Side-chain swaps in a minibinder against an Actinomycetes thioredoxin family protein

The surface that the binder covers on its target, a thioredoxin family protein from Actinomycetes, consists mainly of a short strand and the loops around it. All structures, contacts and binding effects described here come from computation, and none has been measured.

The target sequence is: MRVELLVVPDCVNEDGALRLLRSSLDEVGLGKVSVNVVVIDSQSAAERHRFVGSPTILIDGVDPFAVTDAVPALACRMYPGGQGVPDGRELRHALKRAAAANHG

The starting minibinder, of 73 residues, is: MKKFEIELFDKDGKKIPNNVFKDGDSLYFALPGNSFESYINYKFKSEKEAKELAEKAVKNNPKYFKSYKIKEV

Here is the predicted structure of the unmutated complex.
Amino acid sequence: MRVELLVVPDCVNEDGALRLLRSSLDEVGLGKVSVNVVVIDSQSAAERHRFVGSPTILIDGVDPFAVTDAVPALACRMYPGGQGVPDGRELRHALKRAAAANHG
Amino acid sequence: MKKFEIELFDKDGKKIPNNVFKDGDSLYFALPGNSFESYINYKFKSEKEAKELAEKAVKNNPKYFKSYKIKEV
Repeated sequence: MRVELLVVPDCVNEDGALRLLRSSLDEVGLGKVSVNVVVIDSQSAAERHRFVGSPTILIDGVDPFAVTDAVPALACRMYPGGQGVPDGRELRHALKRAAAANHG
Repeated sequence: MKKFEIELFDKDGKKIPNNVFKDGDSLYFALPGNSFESYINYKFKSEKEAKELAEKAVKNNPKYFKSYKIKEV
């Protein structure tokens, strides 16, 4: 399993997202999975990484919180409720789904 | 019914056009020099909600956003 955290330069939510990812990985039994931080500072980088806003979490190259045809862009992302990071319960559900797909 | 748009301004005081996009329950704020040109700028039903979210956008991204205004549309 590959977990990536994509951010724009000086993203104030980088540390909060990292803490959420590490705790979520530990809780679902994936504590050995490392988190790779990628800084997105150009439109071409956003397109290559399918980055739609900071912070973005990719699990095996897929954003589990993407809903529709969001266009890759240099943007700030605000999760439901005005939060700078996604909901931990939803993140753990996404991690469990990805882990199950790797075993099947 | 009254609706409200968030207007964000960059460090030079320039308005960032078409800068708010909603996808599902998430909001996206285009950085200076970018825009969501293919989408209509998102309209809030509550001035209070728009103001609270705009304040968070500026506070969380001070390198990119200097200030905001709430525009009734």

Binder residues L27, F29 and L31, in and just beyond the third strand, form backbone hydrogen bonds with target M78, C76 and L74. Each round makes one or two swaps in the template, the best design so far, and is judged against it.

Round 1 swaps K to S at position 22, in the second strand, and is predicted to be neutral. Neither side chain keeps a lasting contact with the target, which may explain why the charge is dispensable. The template is unchanged.

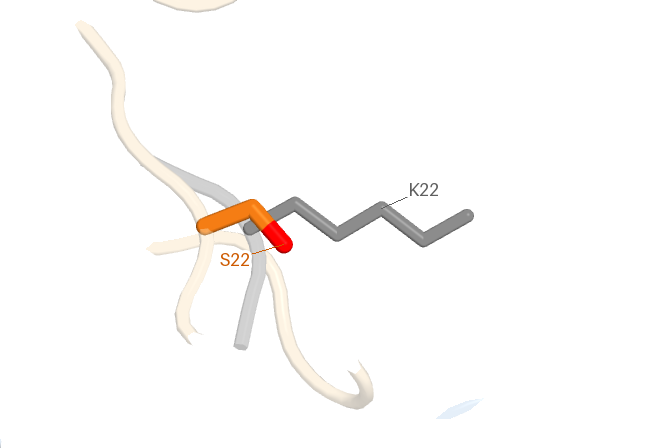
K to S at position 22, with the old side chain gray and the new one orange; target residues, blue in close-ups, are too distant to appear here. Dashes in these pictures mark polar contacts in a single prediction; the text counts only contacts that most of the models share.

Round 2 combines K to S at position 22 with D to K at position 25, a pairing predicted to be beneficial. In its loop, D25 lies against target P80, whereas K25 rests on target V67. Since S22 alone makes no evident difference, the gain probably comes from the lysine, whose long hydrocarbon stem suits a valine. Both swaps enter the template.

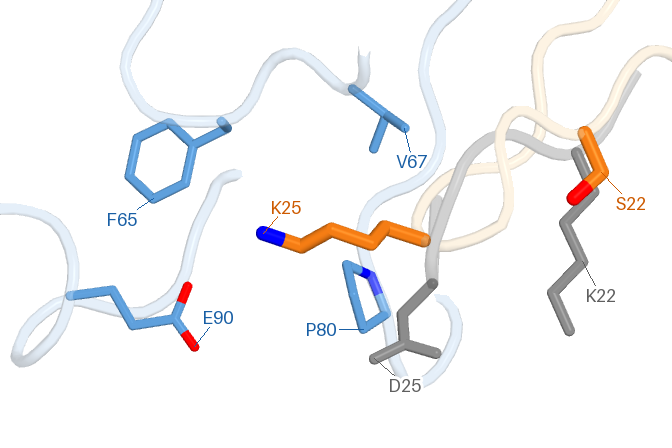
D to K at position 25 and K to S at position 22, with target F65, V67, P80 and E90.

In round 3, S to W at position 26 is predicted to be strongly deleterious. The small loop serine only grazes target residues R77 to P80. Tryptophan meets target P80 and hydrogen-bonds to the backbone of target F65, but binder Y28, F36 and Y39 each lose a contact. Its bulk may shift the wider interface.

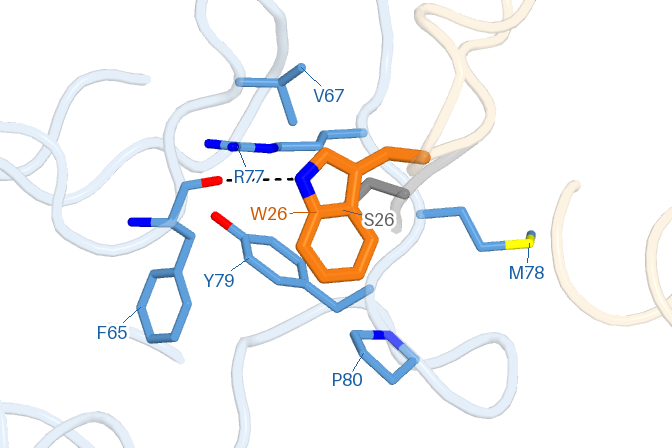
S to W at position 26, with target F65, V67 and R77 to P80.

Round 4, Y to T at position 28 in the third strand, is predicted to be harmful. Tyrosine lies against target V52 and R77 and hydrogen-bonds to the latter, while threonine scarcely reaches either. A short, branched side chain seems unable to cover the same surface as the ring.

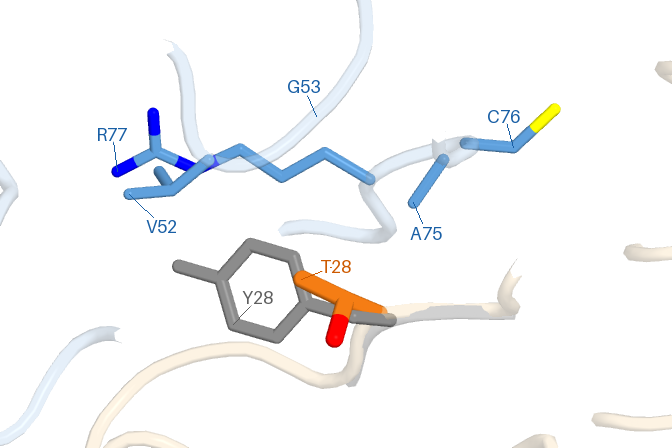
Y to T at position 28, with target V52, G53 and A75 to R77.

The swap of round 5, D to G at position 23, is predicted to be very harmful. The template's aspartate sits in a loop against target V67, but the variant cannot be placed reliably on the target, so its contacts are unknown. Glycine may loosen the loop leading into the third strand.

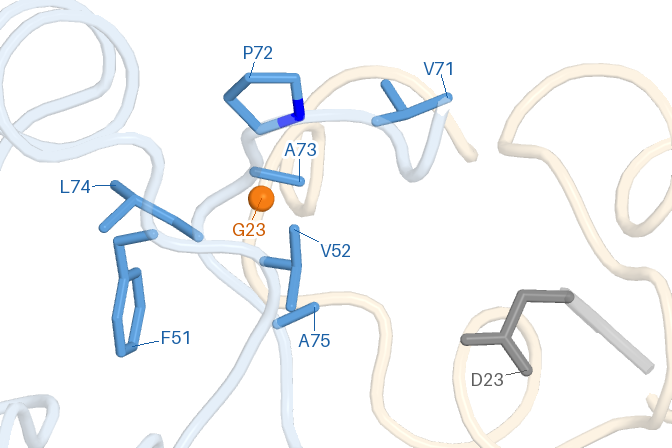
D to G at position 23, with the variant overlaid on the earlier design's pose, showing target F51, V52 and V71 to A75.

F to A at position 29, in round 6, is predicted to be deleterious. This strand position keeps its backbone hydrogen bond to target C76, but the ring's contact with target M78 disappears. Strand pairing apparently needs the support of nonpolar side-chain packing, and F29 stays.

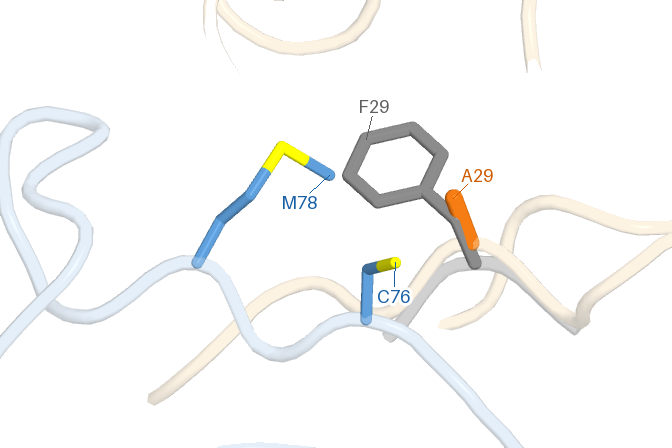
F to A at position 29, with target C76 and M78.

Round 7 brings P to A at position 62, which is predicted to be harmless but no improvement. The loop proline only brushes target V12, and alanine has no persistent partner. Little seems to depend on the rigid ring in this template, which remains as it is.

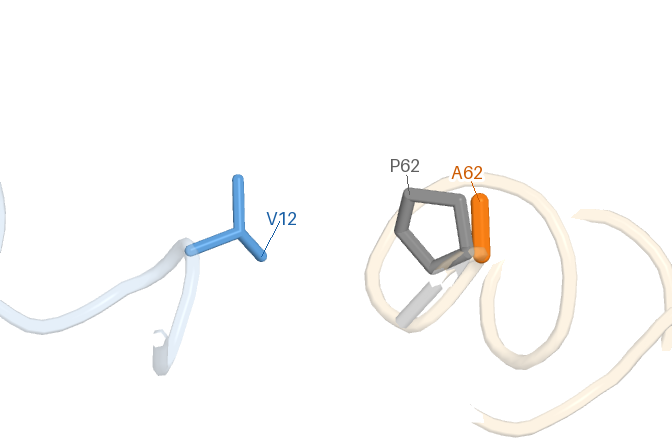
P to A at position 62, with target V12.

Together, D to N at position 23 and L to M at position 31 are predicted to be strongly deleterious in round 8. In the template, D23 touches target V67, and L31 nestles among target V8, L74 and A75. The variant has no dependable binding arrangement. The lost charge, the more flexible methionine or both could be responsible.

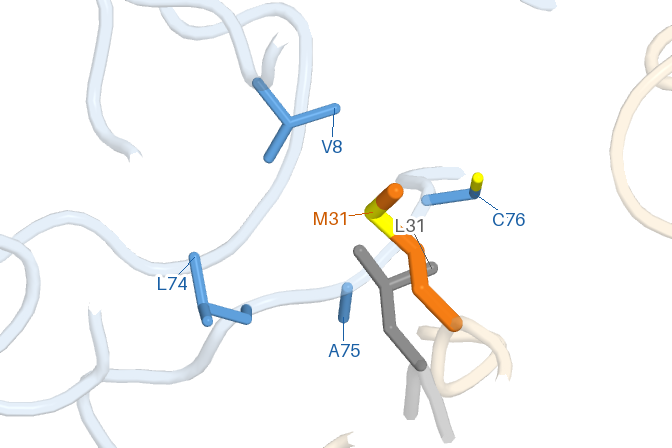
L to M at position 31, with target V8, L74, A75 and C76.

Round 9 joins S to I at position 26 with Y to I at position 64, and the result is predicted to be very harmful. Isoleucine lacks the hydroxyl of Y64, a loop residue that hydrogen-bonds to the backbone of target P9. It also adds bulk at position 26, as tryptophan does. The variant's placement is uncertain, however, and neither swap can be singled out.

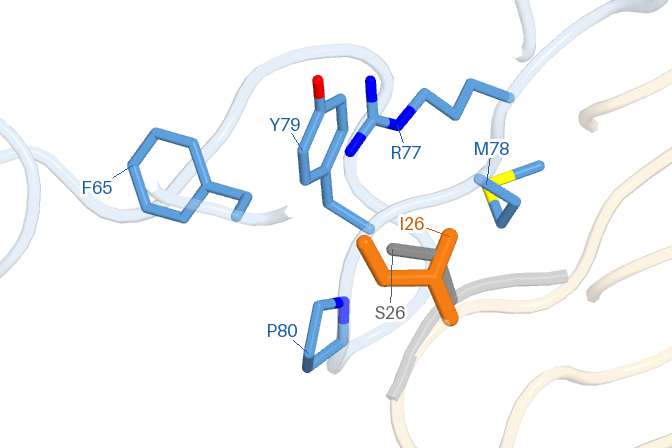
S to I at position 26, with target F65 and R77 to P80.

In round 10, A to E at position 57, in the first helix, is predicted to be neutral. Glutamate extends to target M78, which alanine hardly reaches, while contacts elsewhere both form and break. These changes may cancel, and the template keeps A57.

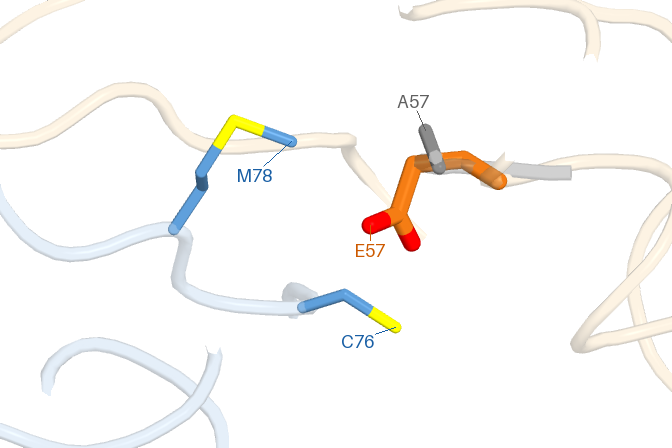
A to E at position 57, with target C76 and M78.

Round 11 swaps A to L at position 30, in the third strand, and is predicted to be helpful. Alanine skims target L74 and A75, and leucine adds only a light touch on target A73. Nearby, binder L27 gains packing against target M78 and binder F29 against target C76, although binder Y28 loses its hydrogen bond and F36 and Y39 lose contacts. Leucine may act indirectly, by settling the strand. L30 is carried forward.

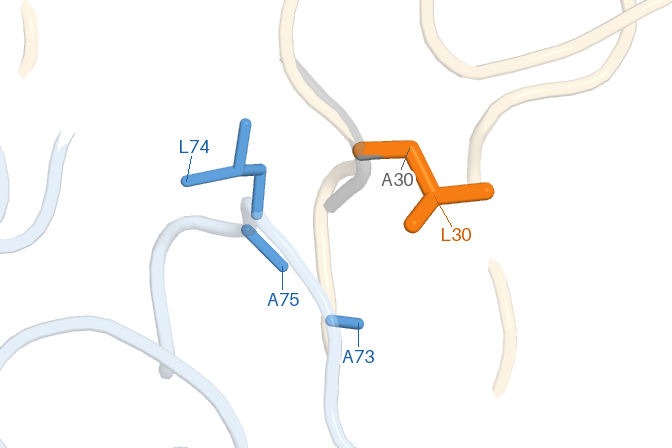
A to L at position 30, with target A73, L74 and A75.

K to D at position 56, the swap of round 12, is predicted to be harmful. From the helix, lysine reaches target G82, whereas the shorter aspartate makes only glancing contact there and at target M78. The packing just gained by binder L27 and F29 also goes. Either lost reach or reversed charge could account for this.

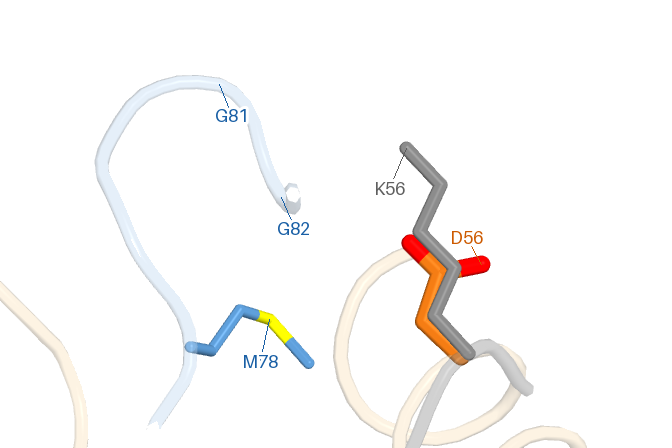
K to D at position 56, with target M78, G81 and G82.

Round 13, N to L at position 34, is predicted to be strongly deleterious. Both residues lean from their loop onto target L74, and leucine also meets target Q43. Binder L27 loses its packing against target M78, but the contacts do not explain so large a penalty.

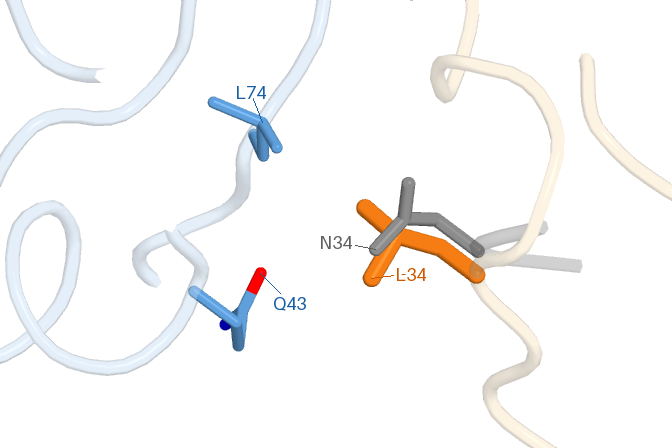
N to L at position 34, with target Q43 and L74.

In round 14, N to A at position 60, in the helix, is predicted to be beneficial. Asparagine sits at the fringe of target V12 and N13; with alanine, the binder backbone hydrogen-bonds to that of V12. The smaller, helix-favoring side chain may let the chains approach more closely. Binder K56 also gains packing against target M78 as binder L27 and L53 lose theirs. A60 joins the template.

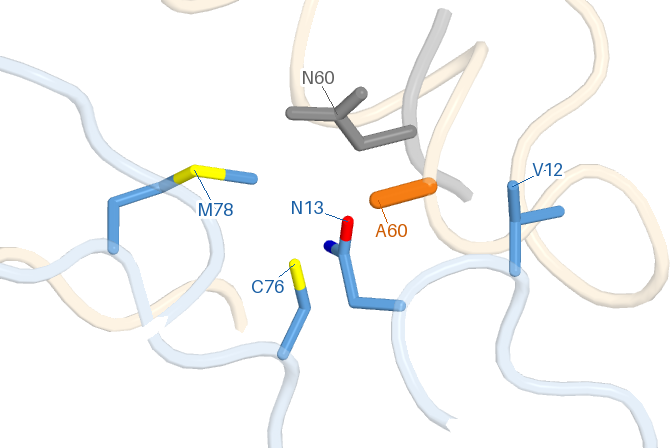
N to A at position 60, with target V12, N13, C76 and M78.

Round 16 follows a separate test in round 15, where Y to Q at position 28 is predicted to be very harmful. Like threonine, glutamine makes only faint contact with target V52 and R77, where tyrosine packs. Two polar replacements thus point to the value of the ring, especially as this template already lacks the hydrogen bond to R77.

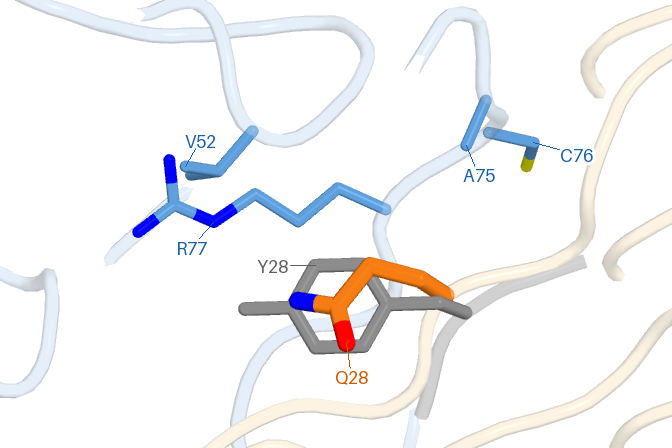
Y to Q at position 28, with target V52 and A75 to R77.

The combination in round 16, K to R at position 25 and L to V at position 31, is predicted to be deleterious. Arginine keeps the contact with target V67, adds target F65 and forms a salt bridge with target E90. Valine retains the backbone bond to target L74 but no longer reaches target V8, and binder K63 loses its salt bridge to target D10. These losses may outweigh the gains, though neither swap is tested alone, and neither is kept.

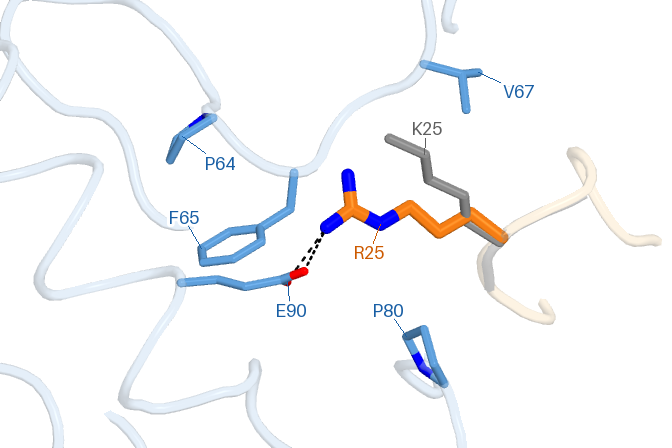
K to R at position 25, with target P64, F65, V67, P80 and E90.

The best design is the template from round 14, which carries S22, K25, L30 and A60. Taken together, its swaps are predicted to be strongly beneficial relative to the start, and its interface is modelled with confidence.

Its sequence is: MKKFEIELFDKDGKKIPNNVFSDGKSLYFLLPGNSFESYINYKFKSEKEAKELAEKAVKANPKYFKSYKIKEV

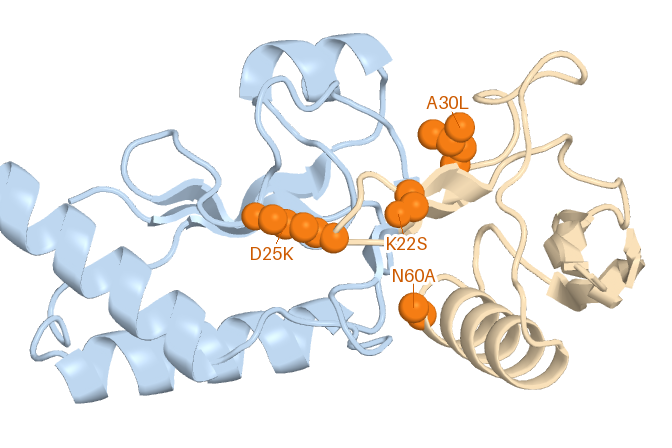
The whole final complex, with the target pale blue, the binder pale orange and side chains that differ from the start as orange spheres.

The predictions favor a binder that pairs its backbone with target L74, C76 and M78 and supports that pairing with large side chains: an aromatic ring at position 28 for target V52 and R77, another at 29 for target C76 and M78, and leucine at 30. Leucine at 31, reaching target V8, also appears useful, although that evidence comes only from double swaps. Around this core, they favor aspartate at 23 and lysine at 25 beside target V67, lysine at 56 reaching target M78 and G82, and a small alanine at 60 next to target V12.

They disfavor removing either ring, placing glycine at 23 or aspartate at 56, and putting bulky nonpolar residues in place of the binder's polar S26 and N34, even where these add contacts with the target.